Scientist: A phenylalanine on one of the target's strands sits in the middle of this site, with a proline-bearing loop beside it. The target is an arginyl tRNA synthetase N-terminal domain-containing protein from Candidatus Saccharibacteria, possibly just one domain of it.

The target sequence is: MEQIISQVVKQLFDQDISVQLTRPDPKFGDFATNVALQLAKPLGKNPREIAETIAEKLRKQEEFSEVSVAGPGFINVKLSDQAVLNFLKERANDKARRSNSCN

The starting minibinder, 94 residues long, is: SDEFFAQADRVAQFIDPEDDNFTYRLGLRWDEEKGVYLVGVLAIQNQANLSGFIPAPDPVESLEEARQMILDALEDNGVALSEEVRRAVREVLQ

Computed backbone of the complex, before any changes:
Amino acid sequence: MEQIISQVVKQLFDQDISVQLTRPDPKFGDFATNVALQLAKPLGKNPREIAETIAEKLRKQEEFSEVSVAGPGFINVKLSDQAVLNFLKERANDKARRSNSCN
Amino acid sequence: SDEFFAQADRVAQFIDPEDDNFTYRLGLRWDEEKGVYLVGVLAIQNQANLSGFIPAPDPVESLEEARQMILDALEDNGVALSEEVRRAVREVLQ
Repeated sequence: MEQIISQVVKQLFDQDISVQLTRPDPKFGDFATNVALQLAKPLGKNPREIAETIAEKLRKQEEFSEVSVAGPGFINVKLSDQAVLNFLKERANDKARRSNSCN
Repeated sequence: SDEFFAQADRVAQFIDPEDDNFTYRLGLRWDEEKGVYLVGVLAIQNQANLSGFIPAPDPVESLEEARQMILDALEDNGVALSEEVRRAVREVLQ
């Protein structure tokens, strides 16, 4: 999840930035990030404008069913049902691999 | 952000009068070594454990410059300058 957003930021702005996600009140979505506010100073741009640019790109990703910009440039995302299922499958596979790593 | 406000000489805050999902926290600190004020406007998305400066705390040489930087940041982000907001700006600059 963080890697998807970090790659979009790198692609759009050529910036390497650590993206952290928080879980907001459910009315905002599944995850929220302040990455656009972090980018405002190095880019010399309004954080809401940065957030709208990022959000436009994220809306094209199949992992996100909803992407919104809130307030001064917070980005809220909701995972698609398929993305949730894929994350659950990956967690199950990783756990099985750890259990089977004792050769 | 917590480090800036822990060192701030003055702090004020208000809830966005048009959208109670957001709180704005204002901070001012005198930096004796550099002879400047550091001023910051922090936006907080309530109930999301999420915040960010608009913009990052920047040095200014006078309280009038600090006031203008705060007002510009708020207006650029669509915050109505109600009397409550103007009072908070005065409080941080007293």

How do they fit together?

Colleague: Every structure and binding outcome here is a computer prediction, and none is measured. That phenylalanine is the target's Phe74, and the binder surrounds it with Phe22, Ala43, Gln45 and Leu50. The target's Pro72 meets binder residues Phe22, Ala43, Ile54 and Asn77. Each mutant is compared with the parent sequence, meaning the best design so far.

Scientist: Is Y24L, on the binder's second strand, likely to make it stickier toward the target?

Colleague: No, likely far less sticky. Tyr24 only grazes the target's Pro72, yet with leucine no reliable complex emerges. So faint a contact doesn't explain the loss, though the ring may support the binder's own fold.

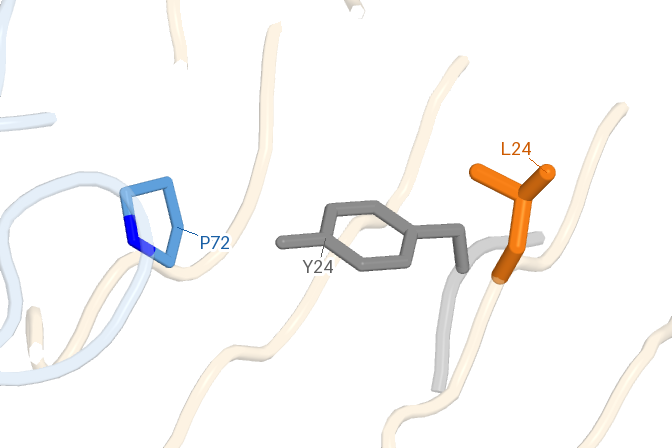
Y24L is overlaid on the parent's pose near target Pro72, with the old side chain gray, the new one orange and the target's residues blue. Here and below, any dashes link polar atoms that lie close in one sampled model; the discussion ignores those that don't recur across predictions.

Scientist: How's binding affected by Y24M together with L50V?

Colleague: Very negatively, in the prediction. The binder's Leu50 normally reaches from a loop to the target's Ala32, Thr33, Asn34 and Phe74, and this mutant has no convincing placement. Valine may be too short, but the ring at position 24 is also gone, so the blame can't be assigned.

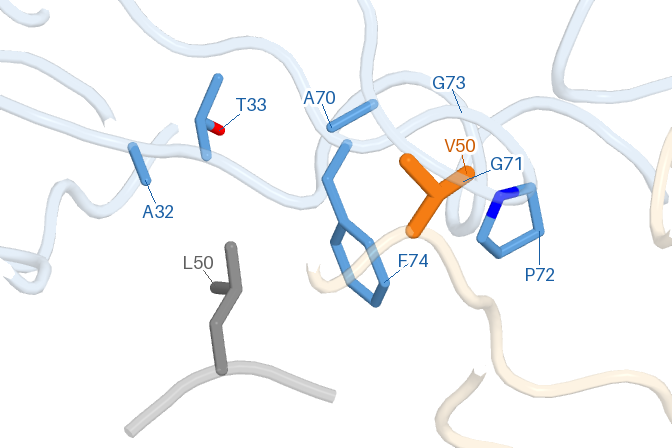
L50V is overlaid on the parent's pose, with target Ala32, Thr33, Pro72 and Phe74.

Scientist: I only have budget for mutants that improve binding. Does Q45A with L50W qualify?

Colleague: It doesn't; predicted binding goes down sharply, and the bound arrangement is uncertain. Gln45, on the binder's third strand, lies against the target's Phe74 and hydrogen-bonds to its Asn76. Alanine's side chain can't make that bond, and tryptophan may crowd the space at position 50. Either could be responsible.

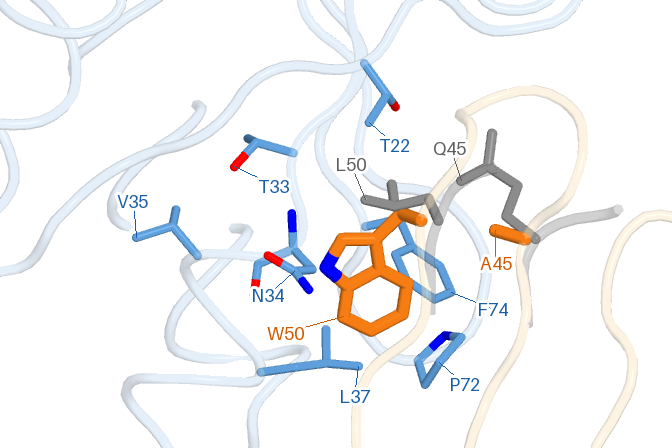
L50W and Q45A are overlaid on the parent's pose, with target Thr22, Thr33, Asn34 and Phe74.

Scientist: Real talk, is F22N with L50Y bad news for binding?

Colleague: Yes, modelled binding suffers badly, leaving no dependable complex to inspect. In the parent sequence, Phe22 on the second strand covers the target's Ala70, Gly71, Pro72 and Phe74. Polar asparagine may suit that nonpolar patch poorly, or tyrosine may be too bulky to replace Leu50.

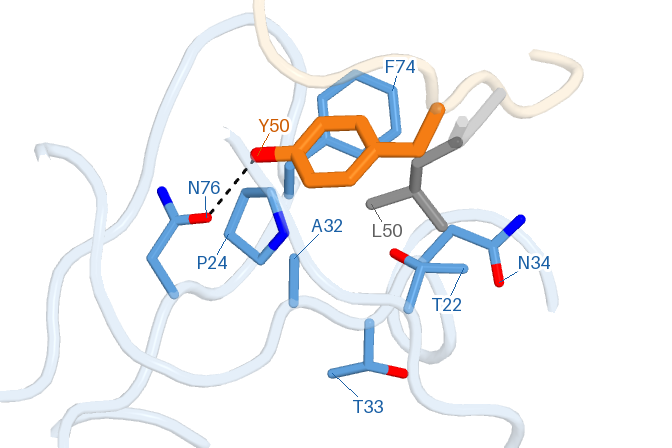
L50Y is shown with target Thr22, Ala32, Thr33, Asn34 and Phe74.

Scientist: Does L50E alone impair binding?

Colleague: No; predicted binding is left about intact. Glutamate still rests against the target's Thr33, Asn34 and Phe74, gives up Ala32, and hydrogen-bonds to Thr22 and Asn34. The target's Phe28 also trades the binder's Asn21 for Gln47. The polar bonds plausibly make up for lost nonpolar contact, but without a gain Leu50 stays.

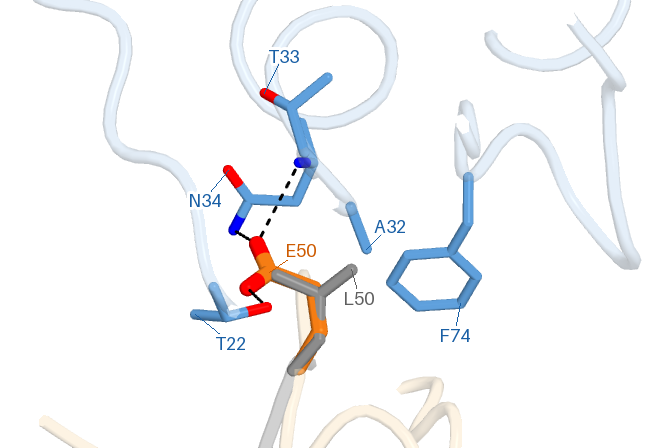
L50E is shown with target Thr22, Ala32, Thr33, Asn34 and Phe74.

Scientist: Is Y24M paired with N77M likely to make the binder stickier?

Colleague: No, likely much less sticky. Asn77, on the binder's second helix, leans on the target's Pro72, but the mutant can't be placed with confidence. Every mutant so far without a ring at position 24 fares badly, so this says little about methionine at 77.

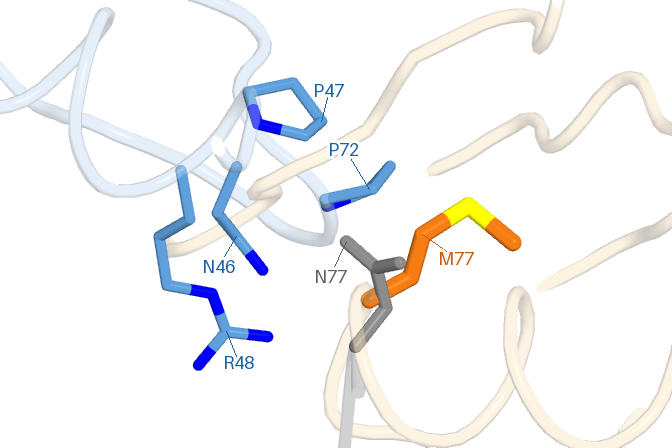
N77M is overlaid on the parent's pose, with target Asn46, Pro47, Arg48 and Pro72.

Scientist: How's binding affected by the loop mutations A48L and D58W together?

Colleague: Negatively, as computed, and the docking becomes uncertain. The binder's Ala48 sits against the target's Pro24 and makes a backbone hydrogen bond to its Thr22, while binder Asp58 has no consistent partner. Leucine might crowd that close approach, though tryptophan could also disturb its own loop.

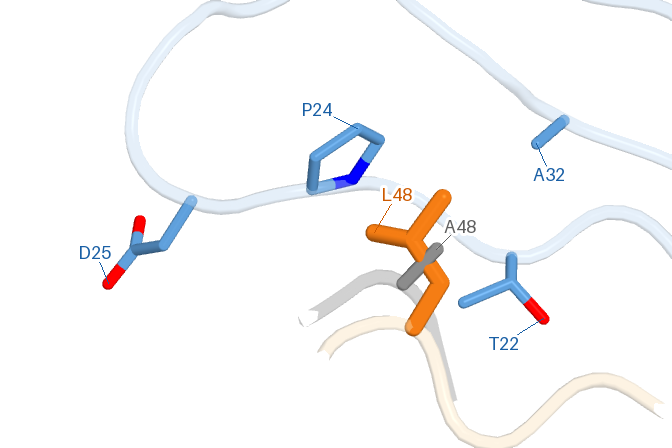
A48L is shown with target Thr22, Pro24, Asp25 and Ala32.

Scientist: Does Y24F earn a place in my budget?

Colleague: It doesn't; predicted binding is flat. Phenylalanine makes no lasting target contact, where tyrosine brushes the target's Pro72. Set beside Y24L, this suggests that the ring matters and the hydroxyl is dispensable.

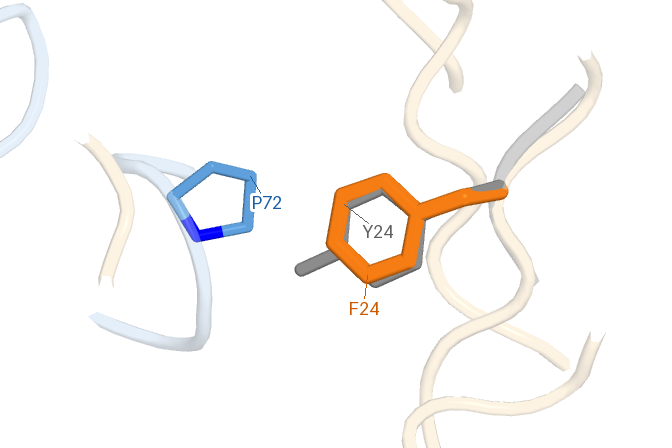
Y24F is shown with target Pro72.

Scientist: Is F53W, on the binder's fourth strand, bad news?

Colleague: No, the prediction is neutral news. Either ring only skims the target's Leu37, so the larger one apparently finds nothing more to hold.

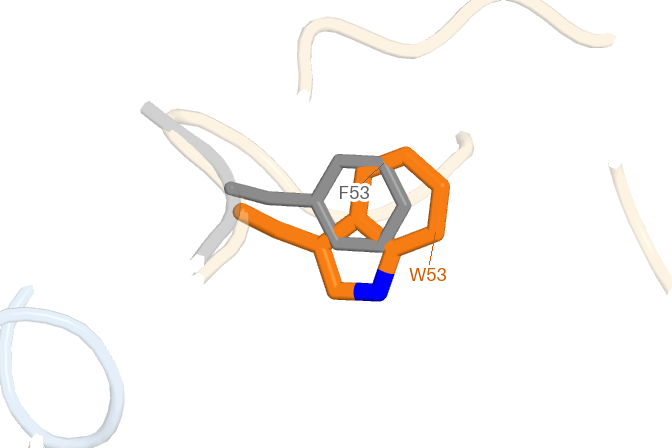
F53W is shown, with no target residue near enough to be drawn.

Scientist: Does F22V impair binding?

Colleague: No; binding is expected to hold. Valine keeps contact with the target's Gly71 but loses Ala70, Pro72 and Phe74. The binder's Phe22 thus seems less important than its broad footprint suggests. The starting design remains the parent sequence.

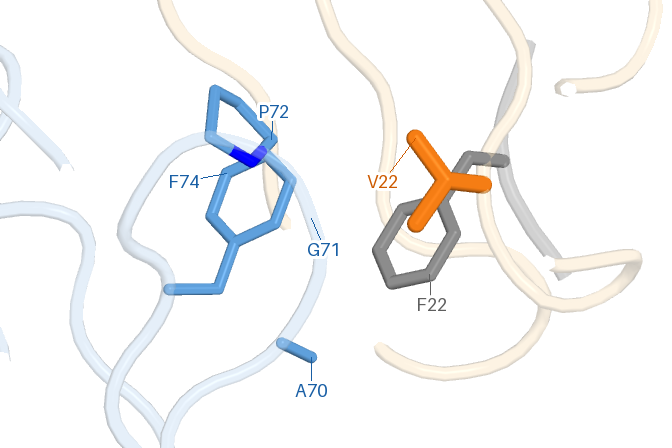
F22V is shown with target Ala70, Gly71, Pro72 and Phe74.

Scientist: Is N77V likely to make the binder stickier?

Colleague: Yes, likely far stickier. Valine keeps asparagine's contact with the target's Pro72, adds Pro47 and Arg48, and makes a backbone hydrogen bond to Arg48. The binder's Pro55 now meets the target's Ala40 and Pro47, while binder Ile54 leaves target Leu37. A compact nonpolar side chain probably nestles between the target's prolines and lets this edge settle closer. This mutant becomes the parent sequence.

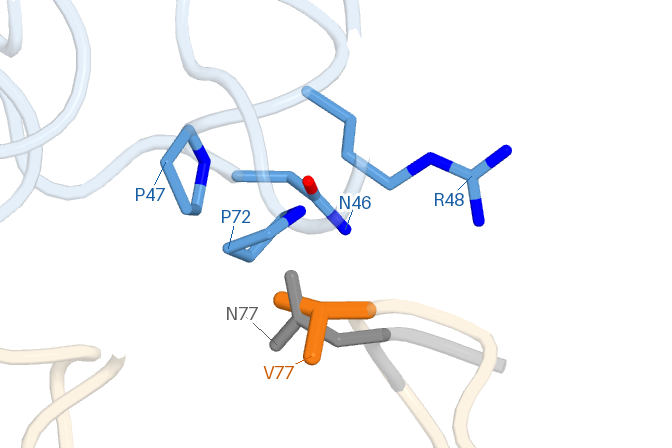
N77V is shown with target Asn46, Pro47, Arg48 and Pro72.

Scientist: How's binding affected by V77R?

Colleague: Negatively, by a large predicted margin. Arginine retains only the target's Pro72. The binder's Pro55 loses its new contacts, and its Tyr24 comes off target Pro72. A long, positive side chain probably fits poorly here, especially beside the target's own Arg48.

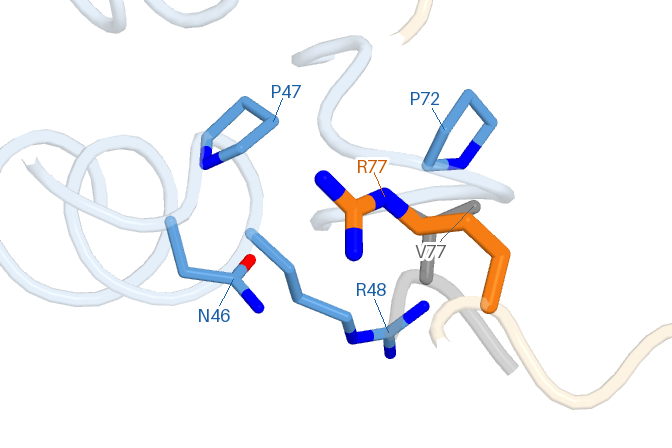
V77R is shown with target Asn46, Pro47, Arg48 and Pro72.

Scientist: Does I44E, on the binder's third strand, qualify as an improvement?

Colleague: It doesn't; computed binding is flat. Isoleucine and glutamate both hardly reach the target's Phe74, which may be why a charge is tolerated.

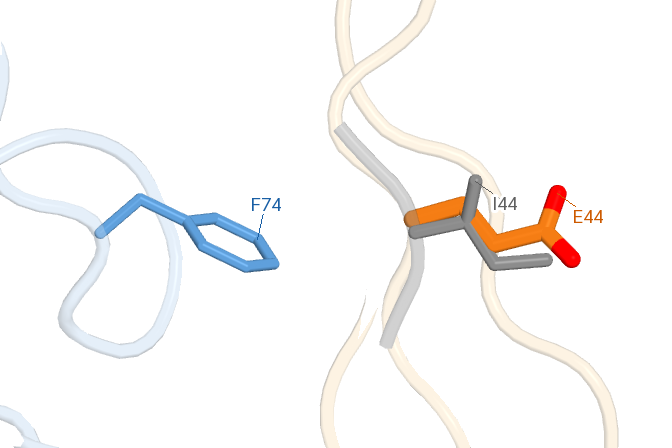
I44E is shown with target Phe74.

Scientist: Frankly, is F22L bad news for binding?

Colleague: No, it's predicted to be neutral. Leucine holds the target's Gly71 and Phe74 but releases Ala70 and Pro72. The binder's Asn21 also loses the target's Lys27 and Phe28, and binder Gln47 loses its backbone hydrogen bond with target Asp25. Those contacts appear expendable, but Phe22 stays.

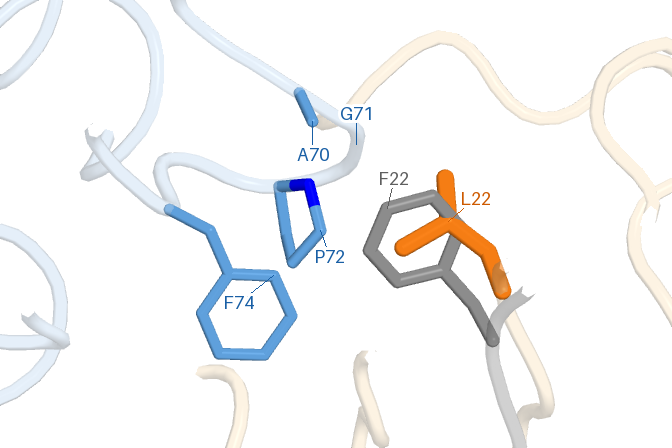
F22L is shown with target Ala70, Gly71, Pro72 and Phe74.

Scientist: Does P55A, in a binder loop, impair binding?

Colleague: No; modelled binding is essentially intact, although alanine gives up proline's contacts with the target's Ala40 and Pro47. That suggests the benefit of Val77 owes little to the Pro55 contacts that accompany it.

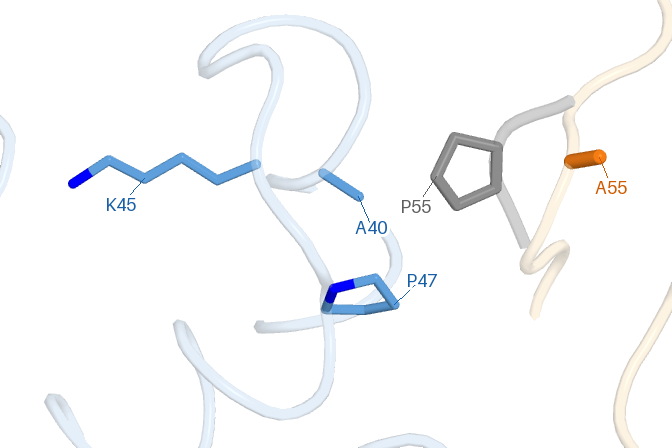
P55A is shown with target Ala40, Lys45 and Pro47.

Scientist: Is Q45F likely to make the binder stickier?

Colleague: Yes, likely stickier. Glutamine's hydrogen bond to the target's Asn76 goes, but the ring lies against the target's Phe28, Phe74 and Asn76. Binder Asn21 also loses its bond to target Lys27. Packing among aromatic neighbours seems to be worth more than those polar links. Phe45 joins Val77 in the parent sequence.

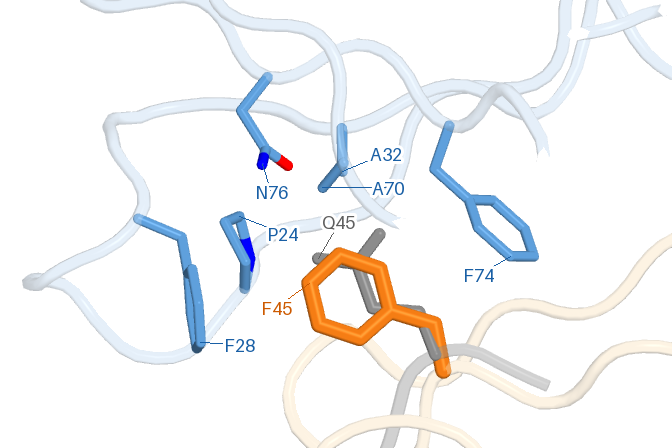
Q45F is shown with target Pro24, Phe28, Phe74 and Asn76.

Scientist: How's binding affected by Q47Y with L50M?

Colleague: Positively, the prediction says. In the parent sequence, the loop residue Gln47 touches the target's Asp25 and Phe28 and shares a backbone hydrogen bond with Asp25. Tyrosine drops all that and merely brushes target Arg23. Met50 meets the same target residues as the parent's Leu50: Thr22, Ala32, Thr33, Asn34 and Phe74. Meanwhile, binder Phe45 gains the target's Pro24 and Ala32. The loop may shift to seat that ring better, but neither mutation can be credited alone. Both are carried forward.

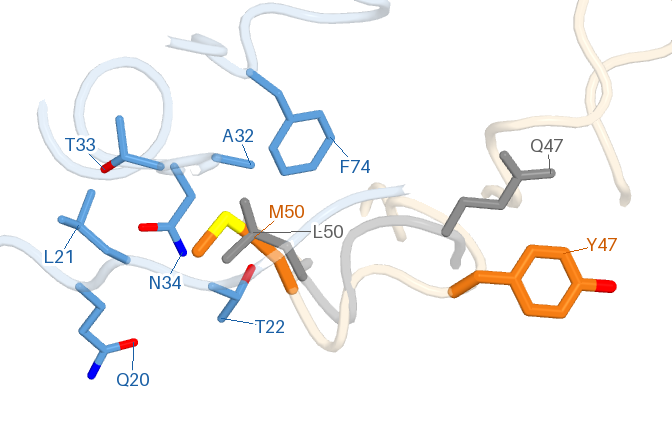
L50M and Q47Y are shown with target Thr22, Ala32, Thr33, Asn34 and Phe74.

Scientist: On a budget for improvements only, does V77H qualify?

Colleague: It doesn't; predicted binding goes down. Histidine still touches the target's Pro47 and Pro72, but the backbone bond to Arg48 disappears. Binder Phe45 swaps the target's Pro24 and Ala32 for Ala70, binder Tyr24 leaves target Pro72, and binder Tyr47 gains a backbone bond with target Asp25. The larger, more polar side chain may nudge the whole binder aside, and Val77 stays.

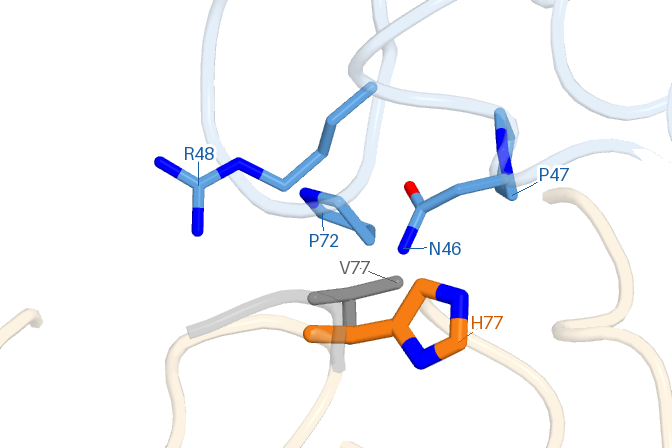
V77H is shown with target Asn46, Pro47, Arg48 and Pro72.

Scientist: Which design is best overall?

Colleague: The one carrying Q45F, Q47Y, L50M and N77V. It is predicted to bind far better than the start, and its interface is modelled with confidence.

Its sequence is: SDEFFAQADRVAQFIDPEDDNFTYRLGLRWDEEKGVYLVGVLAIFNYANMSGFIPAPDPVESLEEARQMILDALEDVGVALSEEVRRAVREVLQ

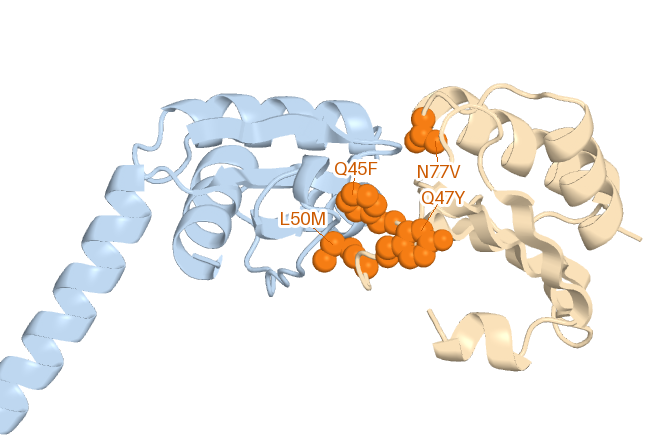
The whole final complex is shown with the target pale blue, the binder pale orange and the side chains that differ from the start as orange spheres.

Scientist: So what does this target want from a binder?

Colleague: The predictions favor nonpolar contact in two areas. At binder position 77 they favor compact valine against the target's Pro47 and Pro72, with a backbone bond to its Arg48. At position 45 they favor phenylalanine among the target's Pro24, Phe28, Ala32 and Phe74. Next to that, binder position 50 accepts leucine, methionine or even glutamate, all of moderate size, while binder Ala48 and Ser51 make backbone bonds to the target's Thr22 and Asn34.

They also favor keeping an aromatic ring at binder position 24, despite its light contact. Position 22 accepts smaller nonpolar residues, and positions 44, 53 and 55 tolerate the mutations tried. The clearest things to avoid are leucine at 24 and arginine or histidine at 77. Large rings or valine at 50 and extra bulk at 48 are suspect too, but they appear only alongside other mutations.